Engineer: A surface of strands and loops, with greasy side chains scattered among charged ones, asks a binder to displace water without leaving polar groups stranded. That is the problem on our target, the PTS HPr component phosphorylation site protein from Gemmiger.

The target sequence is: MVAHLLTASRAPGSTLDTGAEDAADCVRLFWRSFIMVKQVKVSNFTEVKGIVSAAAKCYNDVGVHDMKGSIADAKSILGMMSLDYSHPVKIVCEDERDLNSVVNAIKQ

The starting nanobody is: QVQLQESGGGLVQAGGSLRLSCAASERLSSLVSMGWFRQGPGKEREFAAAISLVVDITYYADSVKGRFTISRDNDKNTVYLQMNSLKPDDTAVYYCAANPLRRFGPGRLERNYDYWGQGTQVTVSS

Predicted complex (target, then binder):
């Protein structure tokens, strides 16, 4: 995996995204202002609540973008309920650990 | 901290075209959206166009739909506004704006943008 390579900075435009790294990227320094993005399918209200609960524990802001370009604060249930879930959404954070904790809340 | 520099403004006859550029001091992959706002003589600043850099969706004010196209070049950290079929009413100072992550809500609202360029003048003569 270059994909497997935990890139310390794999910013490829990328693609990374298919699944992003778990470990190496958890240490992004604050002066490296890279936005981390993961795409997820949100299928039901329980998963929306899971995202909100996980995001509320994060130090950093977490955004969720739908395919129509609406952006919600993942820490706000009301904001999250305004998104279009008929397509996968993109979860966005400047910190990979916080991003992963939110994404993993859906997978469990 | 993101710095934005607009260029490409100038004087053009009605019906003509211009392309504005907005170069960002950071990679576009570190931004969630960029947009163009304009302020005509004696008017409030208004939305013209924006692009979500996360989902690649573009937005246009009704007054420019079909005539203006916003696009990006990741290698140059630049967003462009192609302005065709220009009208005298398009005369304005055009401002580029960017939002890294801190704002939520519709990309056409100027309060949702944290970083702004100094503006570039576009003048459309009859």
């Amino acid at each position: 995996m270059v994909a497997h390579l935990l890139t310390a900075s794999r910013a490829p435009g990328s693609t990374l995204d298919t699944g992003a790294e778990d470990a190496a990227d958890c240490v992004r320094l604050f002066w490296r202002s890279f936005i981390m993005v993961k795409q997820v399918k949100v299928s039901n209200f329980t998963e929306v609540k899971g995202i909100v609960s996980a995001a509320a524990k994060c130090y950093n802001d977490v955004g969720v973008h739908d395919m129509k370009g609406s952006i919600a604060d993942a820490k706000s249930i009301l904001g999250m309920m305004s998104l279009d879930y008929s397509h996968p959404v993109k979860i966005v954070c400047e910190d990979e650990r916080d991003l992963n904790s939110v994404v993993n809340a859906i997978k469990q | 901290q993101v710095q934005l520099q607009e260029s490409g403004g100038g004087l053009v006859q009605a019906g003509g075209s211009l392309r504005l550029s907005c170069a960002a001091s950071e990679r576009l992959s570190s931004l969630v959206s960029m947009g163009w706002f304009r302020q005509g003589p004696g008017k409030e600043r208004e939305f013209a166009a924006a692009i979500s850099l996360v989902v690649d969706i573009t937005y246009y004010a009704d007054s420019v739909k079909g005539r203006f196209t916003i696009s990006r070049d990741n290698d140059k950290n630049t967003v462009y506004l192609q302005m065709n079929s220009l009208k005298p009413d398009d005369t304005a100072v055009y401002y580029c704006a960017a939002n890294p992550l801190r704002r939520f809500g519709p990309g056409r609202l100027e309060r949702n943008y944290d970083y702004w360029g100094q503006g570039t003048q576009v003048t459309v003569s009859s």

Analyst: All structures and binding effects here are computed, not measured. Numbering runs sequentially along each chain rather than by an antibody scheme. Every replacement is made in the binder, on the best design so far, which we call the template.

Engineer: Start with V55Q in CDR2 and G107I in CDR3. The starting nanobody has no reliable pose, so the old residues have no contacts to describe. Does this design lose predicted affinity?

Analyst: No, it gains a great deal in the prediction and becomes the template. Q55 hydrogen-bonds to the backbone of target H65 and D66 and rests against H65 and K90. I107 lies against target G69, and their backbones share a hydrogen bond. These bonds plausibly anchor two loops, though neither replacement can be credited alone.

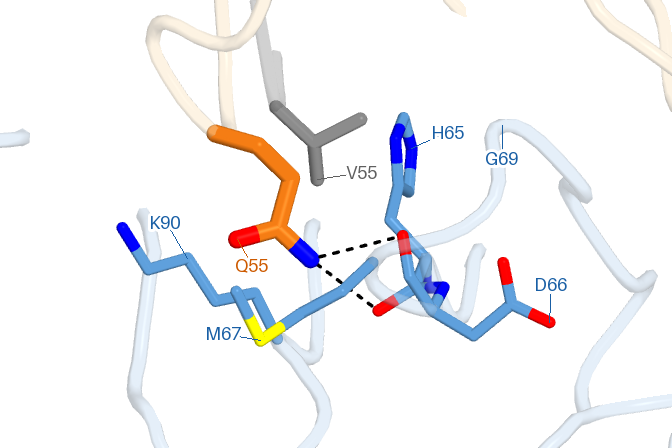
V55Q near target H65, D66 and K90, with the old side chain gray, the new one orange and target residues blue. These views use one predicted model apiece and draw its polar contacts as dashes; only those that persist from model to model count as bonds in the text.

Engineer: Next come S29N and G105R. S29, in CDR1, touches target F34 and pairs backbones with I35, while G105, in CDR3, pairs backbones with target I71. Is this a stronger or weaker binder than the template?

Analyst: Much weaker, as modelled, with no dependable pose. Arginine may crowd the backbone pairing that glycine allows, but the two effects cannot be separated.

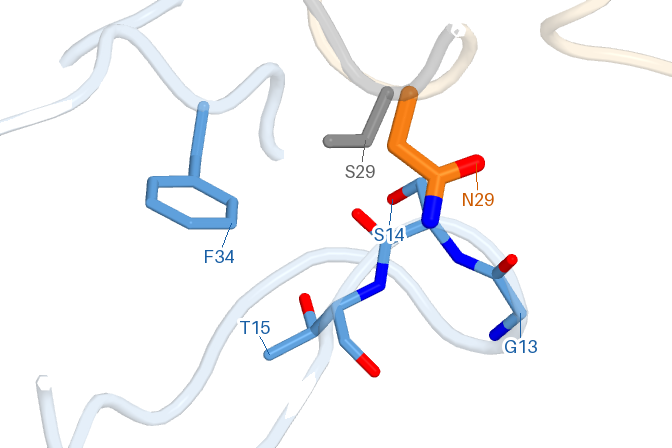
S29N overlaid on the template's pose, near target S14, T15 and F34.

Engineer: Judge S29A alone, at that same contact with target F34 and I35: does binding drop?

Analyst: No, predicted binding holds steady, and the template stays. Alanine keeps both the packing and the backbone bond, which suggests that the serine hydroxyl is dispensable.

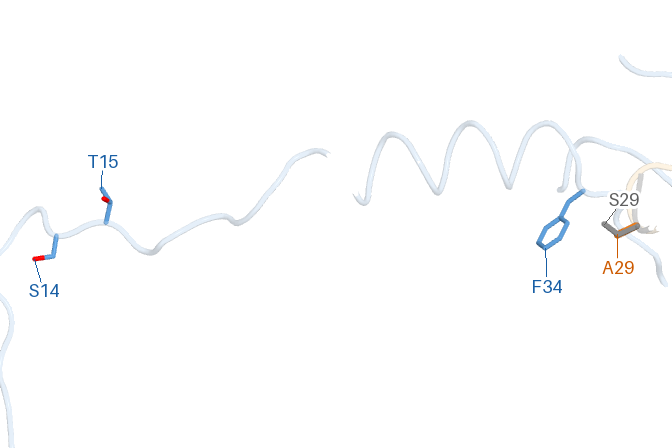
S29A near target S14, T15 and F34.

Engineer: F104, in CDR3, lies across target I71, A72 and D73. Does the F104E design lose affinity?

Analyst: Yes, the computed loss is large, and no clear pose remains. Glutamate removes a broad aromatic face and would put negative charge near target D73. Either could be costly.

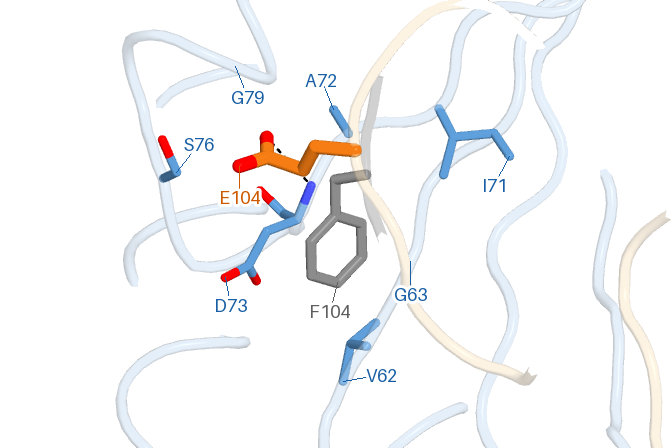
F104E near target I71, A72 and D73.

Engineer: Now I57F with R102M. I57, in CDR2, rests on target M67, and R102, in CDR3, only grazes target D61. Stronger or weaker than the template?

Analyst: Far weaker in the prediction, without a trustworthy pose. The ring may fit poorly against target M67, or arginine's charge may be useful near acidic D61. The pair leaves that open.

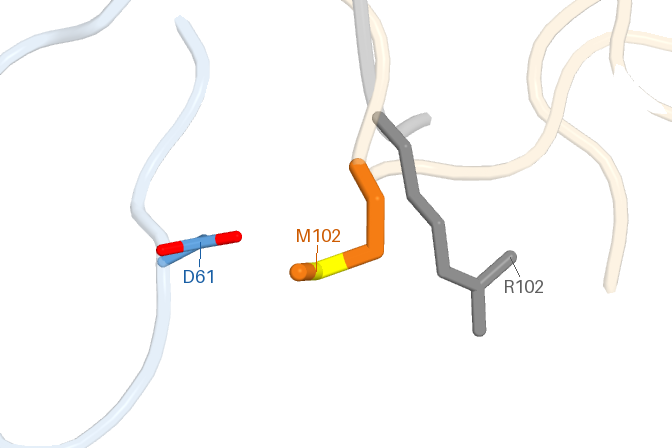
R102M near target D61.

Engineer: Take Y59W with P106Q. Y59, in CDR2, hydrogen-bonds to the backbone of target M67 and G69 and leans on K68 and G69. P106, in CDR3, brushes target G69 and S70. Does binding drop?

Analyst: No, modelled binding is about level, and neither replacement is kept. W59 retains the packing without the hydrogen bonds, while Q106 bonds to the backbone of target K68 and G69 and touches G69. A gain at one position may offset a loss at the other.

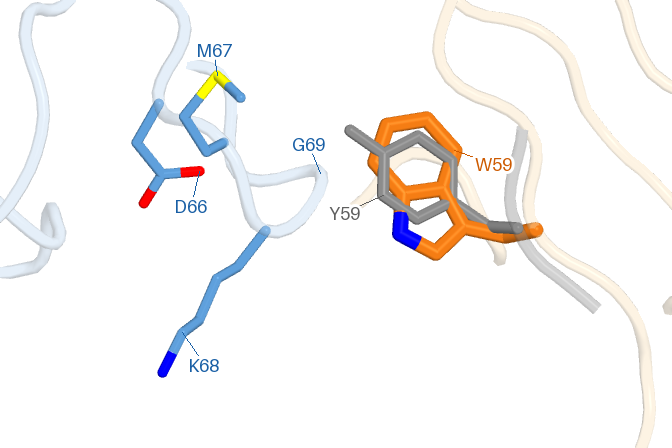
Y59W near target M67, K68 and G69.

Engineer: S29R changes the contact with target F34 and I35, and S52L changes a CDR2 serine that just reaches target H65. Is affinity lost with both together?

Analyst: Yes, predicted affinity falls sharply, and the binder cannot be placed with confidence. Both small residues become bulky, so crowding is plausible, but it cannot be pinned on either.

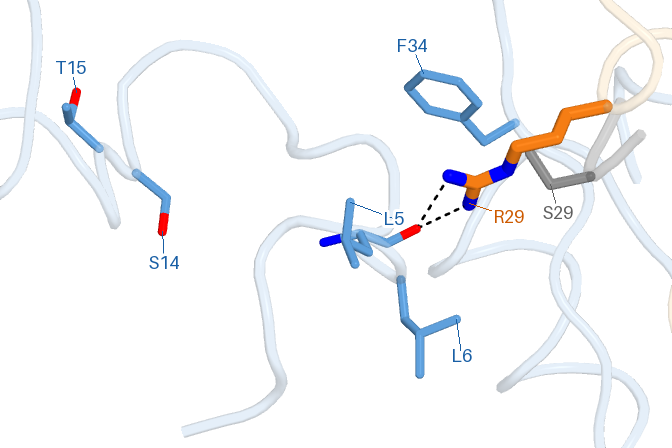
S29R near target S14, T15 and F34.

Engineer: R103, in CDR3, makes only glancing contact with target I71. Is the R103L design stronger or weaker?

Analyst: Neither, it is computed to be on par with the template, which stays. Leucine is just as marginal at target I71, although binder V32 gains contact with target I35. The charge at 103 appears to matter little.

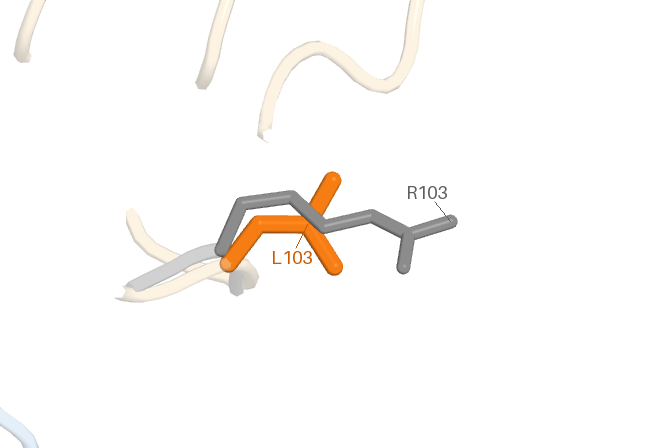
R103L, with no target residue close enough to draw.

Engineer: Judge Y59Q with F104S. The tyrosine holds the target's M67 to G69 loop, and the phenylalanine covers its I71 to D73 strand. Does binding drop?

Analyst: Yes, it drops steeply in the model. Q59 bonds to the backbone of target K68, while S104 touches target A72 and bonds to the backbone of D73. Binder L101 picks up target D61, and binder I107 moves its packing from target G69 to I71. The new contacts apparently cannot make up for removing both rings.

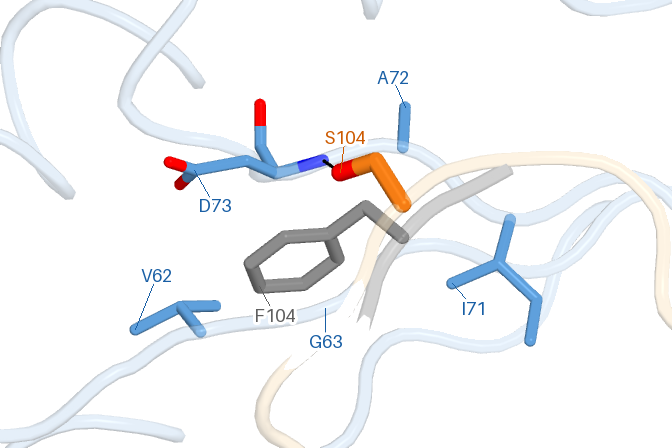
F104S near target I71, A72 and D73.

Engineer: F104I and G105R together alter the packing on that target strand and the backbone partner of its I71. Does this design lose affinity?

Analyst: Yes, a large loss is predicted, with no settled pose. Both designs containing G105R fare this way, but each carries another replacement, so arginine's share is unknown.

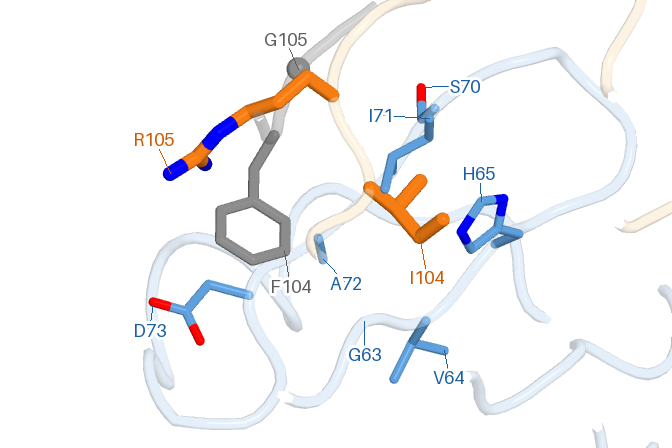
F104I and G105R overlaid on the template's pose, near target S70, I71, A72 and D73.

Engineer: Y59N alone shortens the side chain that bonds to target M67 and G69. Stronger or weaker?

Analyst: Weaker, by prediction. N59 makes no steady contact. Binder V54 loses target V37, binder I57 loses target M67, and binder I107 loses its backbone bond to target G69. New packing appears, of Q55 on target D66 and M67 and of I107 on target I71. Tyrosine's reach seems to support its neighbours' contacts as well as its own.

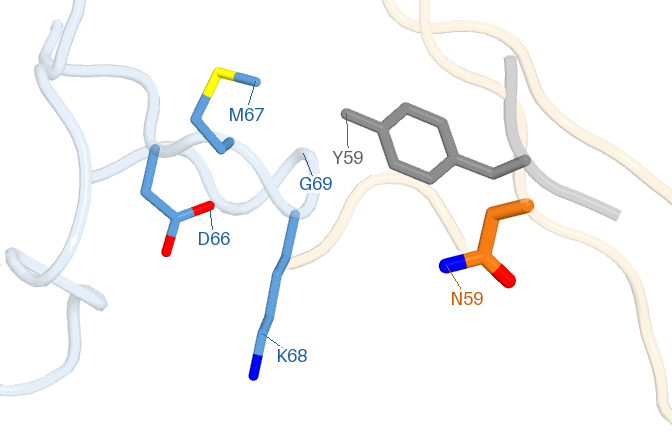
Y59N near target M67, K68 and G69.

Engineer: Judge G105D alone, at the glycine whose backbone pairs with target I71: does binding drop?

Analyst: Yes, expected binding drops a long way, and no reliable pose emerges. Glycine permits close approach and unusual backbone angles, and the pairing may need either. Aspartate's charge could add to the cost.

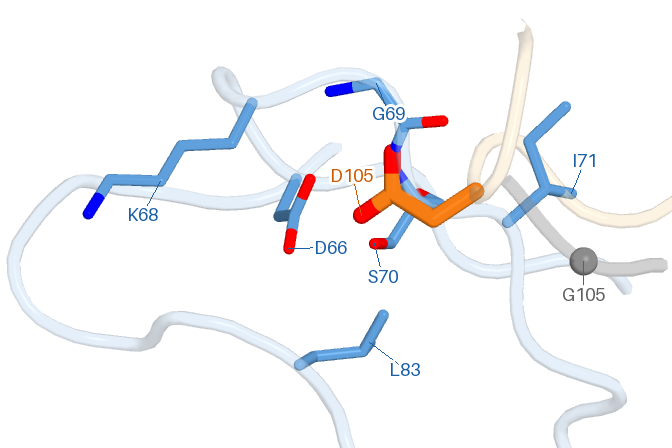
G105D overlaid on the template's pose, near target G69, S70 and I71.

Engineer: F104L puts leucine where the ring meets target I71, A72 and D73. Is affinity lost?

Analyst: Yes, heavily in the prediction, and the pose becomes uncertain. Being hydrophobic is apparently not enough. Leucine may lack the reach and flat face to span this strand.

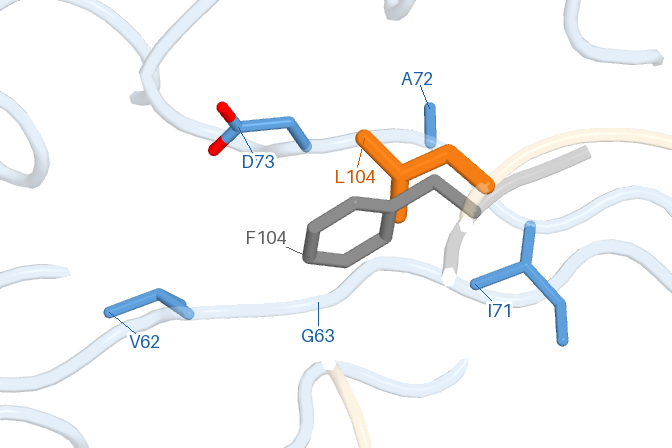
F104L near target G63, I71, A72 and D73.

Engineer: V54, in CDR2, nestles among target V37, H65, K90 and V92, and its backbone bonds to K90. Is V54A stronger or weaker than the template?

Analyst: Weaker, as computed. Alanine only skims those four residues, and binder Q55 loses its bond to target H65, although binder V32 gains target I35. Removing two methyl groups probably leaves this patch underfilled.

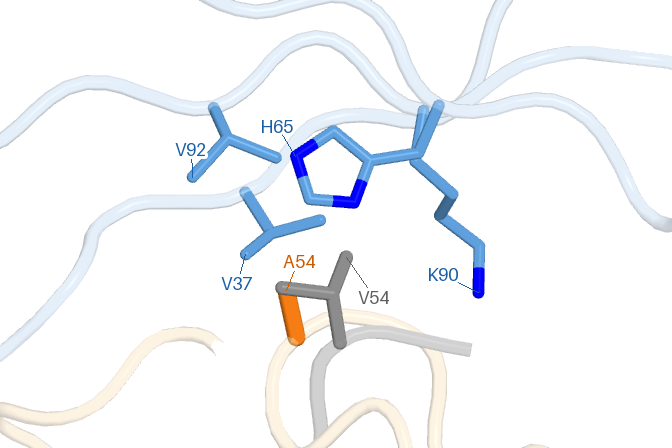
V54A near target V37, H65, K90 and V92.

Engineer: Judge P106N, where proline lightly touches target G69 and S70: does binding drop?

Analyst: No, predicted binding climbs, and this becomes the template. N106 itself only brushes target K68, G69 and S70, but binder R108 now hydrogen-bonds to the backbone of K68. The benefit looks indirect: removing proline's constraint may let CDR3 adjust. The earlier P106Q also removes it, but Y59W obscures its effect.

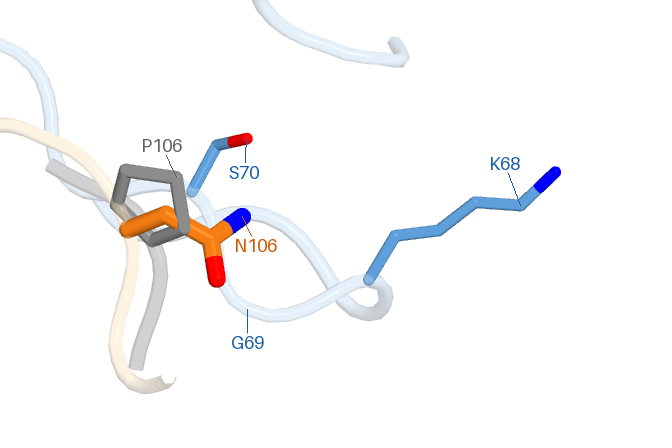
P106N near target K68, G69 and S70.

Engineer: S52 scarcely reaches target H65. Does S52D, on this template, lose affinity?

Analyst: No, it gains modelled affinity and is carried forward. D52 hydrogen-bonds to target H65, and a carboxylate is a good acceptor for a histidine ring NH. That seems to outweigh two lost bonds, from binder V54's backbone to target K90 and from binder Q55 to target H65's backbone.

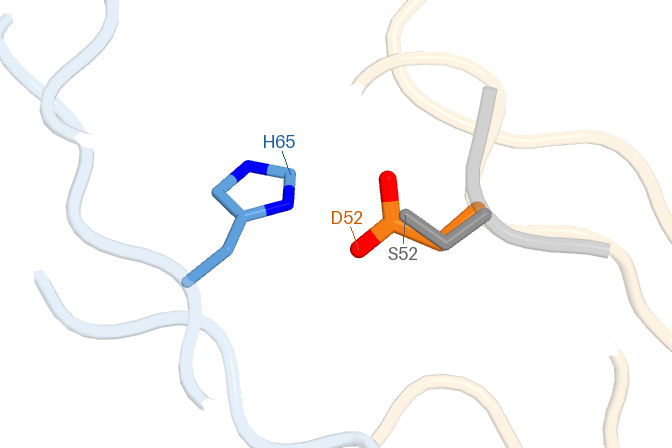
S52D near target H65.

Engineer: In the current template, S29 only grazes target F34 and I35. Is S29Y stronger or weaker?

Analyst: Neither, predicted binding is about the same, so serine stays. Tyrosine touches that pair just as lightly. With alanine also tolerated earlier, size alone seems to decide little here.

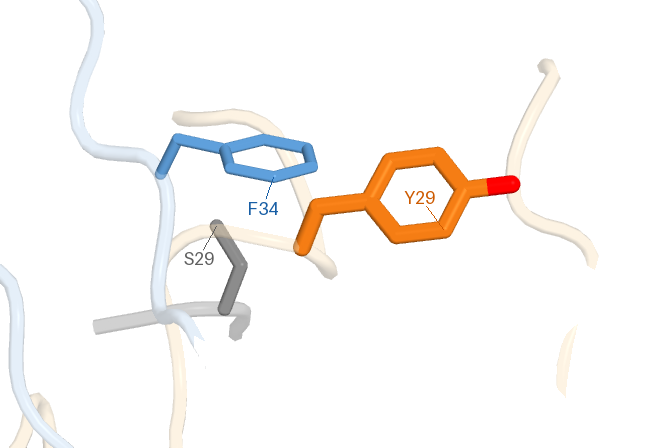
S29Y near target F34.

Engineer: Judge E26D with F104K. E26, in CDR1, has no steady target contact, while F104 still covers target I71, A72 and D73. Does binding drop?

Analyst: Yes, it drops in the prediction, and the pose shifts. D26 still has no steady contact, and K104 lies against the same three residues, so the contacts do not explain the loss. Lysine's long chain may be a partial substitute for the ring, but its effect is not isolated.

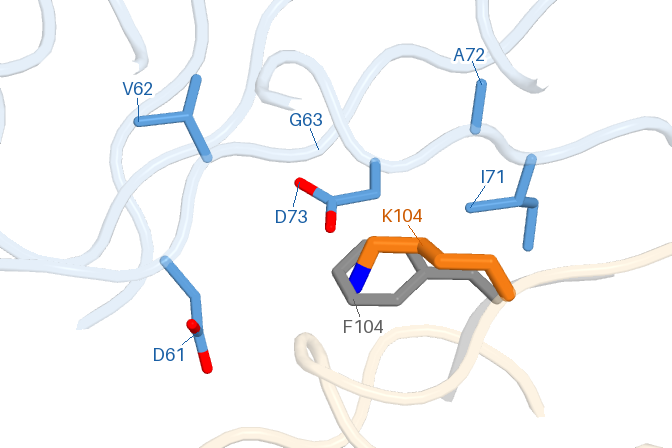
F104K near target D61, I71, A72 and D73.

Engineer: Which design comes out best overall?

Analyst: The one carrying S52D, V55Q, P106N and G107I. It is predicted to bind far better than the start, with a confidently modelled interface.

Its sequence is: QVQLQESGGGLVQAGGSLRLSCAASERLSSLVSMGWFRQGPGKEREFAAAIDLVQDITYYADSVKGRFTISRDNDKNTVYLQMNSLKPDDTAVYYCAANPLRRFGNIRLERNYDYWGQGTQVTVSS

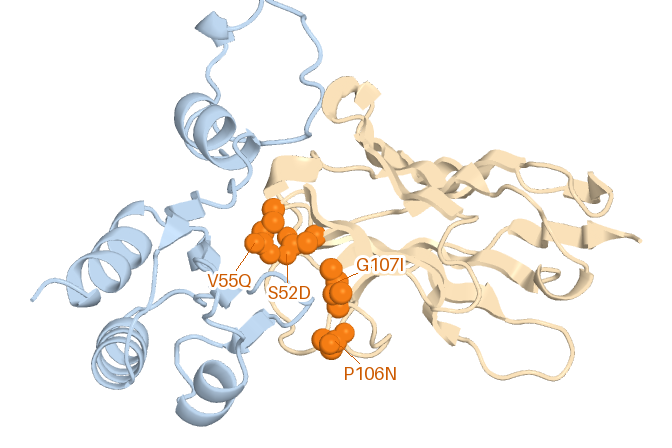
The final complex, with the target pale blue, the binder pale orange and side chains that differ from the start as orange spheres.

Engineer: What does this target want from a binder?

Analyst: The predictions favor hydrogen bonds to the target's backbone from D66 to I71. Binder Q55 reaches target D66, Y59 reaches M67 and G69, and R108 reaches K68, while binder G105 and I107 pair backbones with target I71 and G69. They also favor aspartate at binder position 52 as an acceptor for target H65, and asparagine over proline at 106.

Around those bonds, they favor close packing: valine at 54 against target V37, H65 and V92, and phenylalanine at 104 across target I71 to D73. Binder V32, I57 and L101 add hydrophobic contact with target H65, M67, and V92 with C93, respectively, though none is changed alone. Binder positions 29 and 103 tolerate the single replacements tried. The predictions argue against shrinking V54 or Y59, putting a charged side chain on G105, or giving up the ring of F104, even for another hydrophobic residue.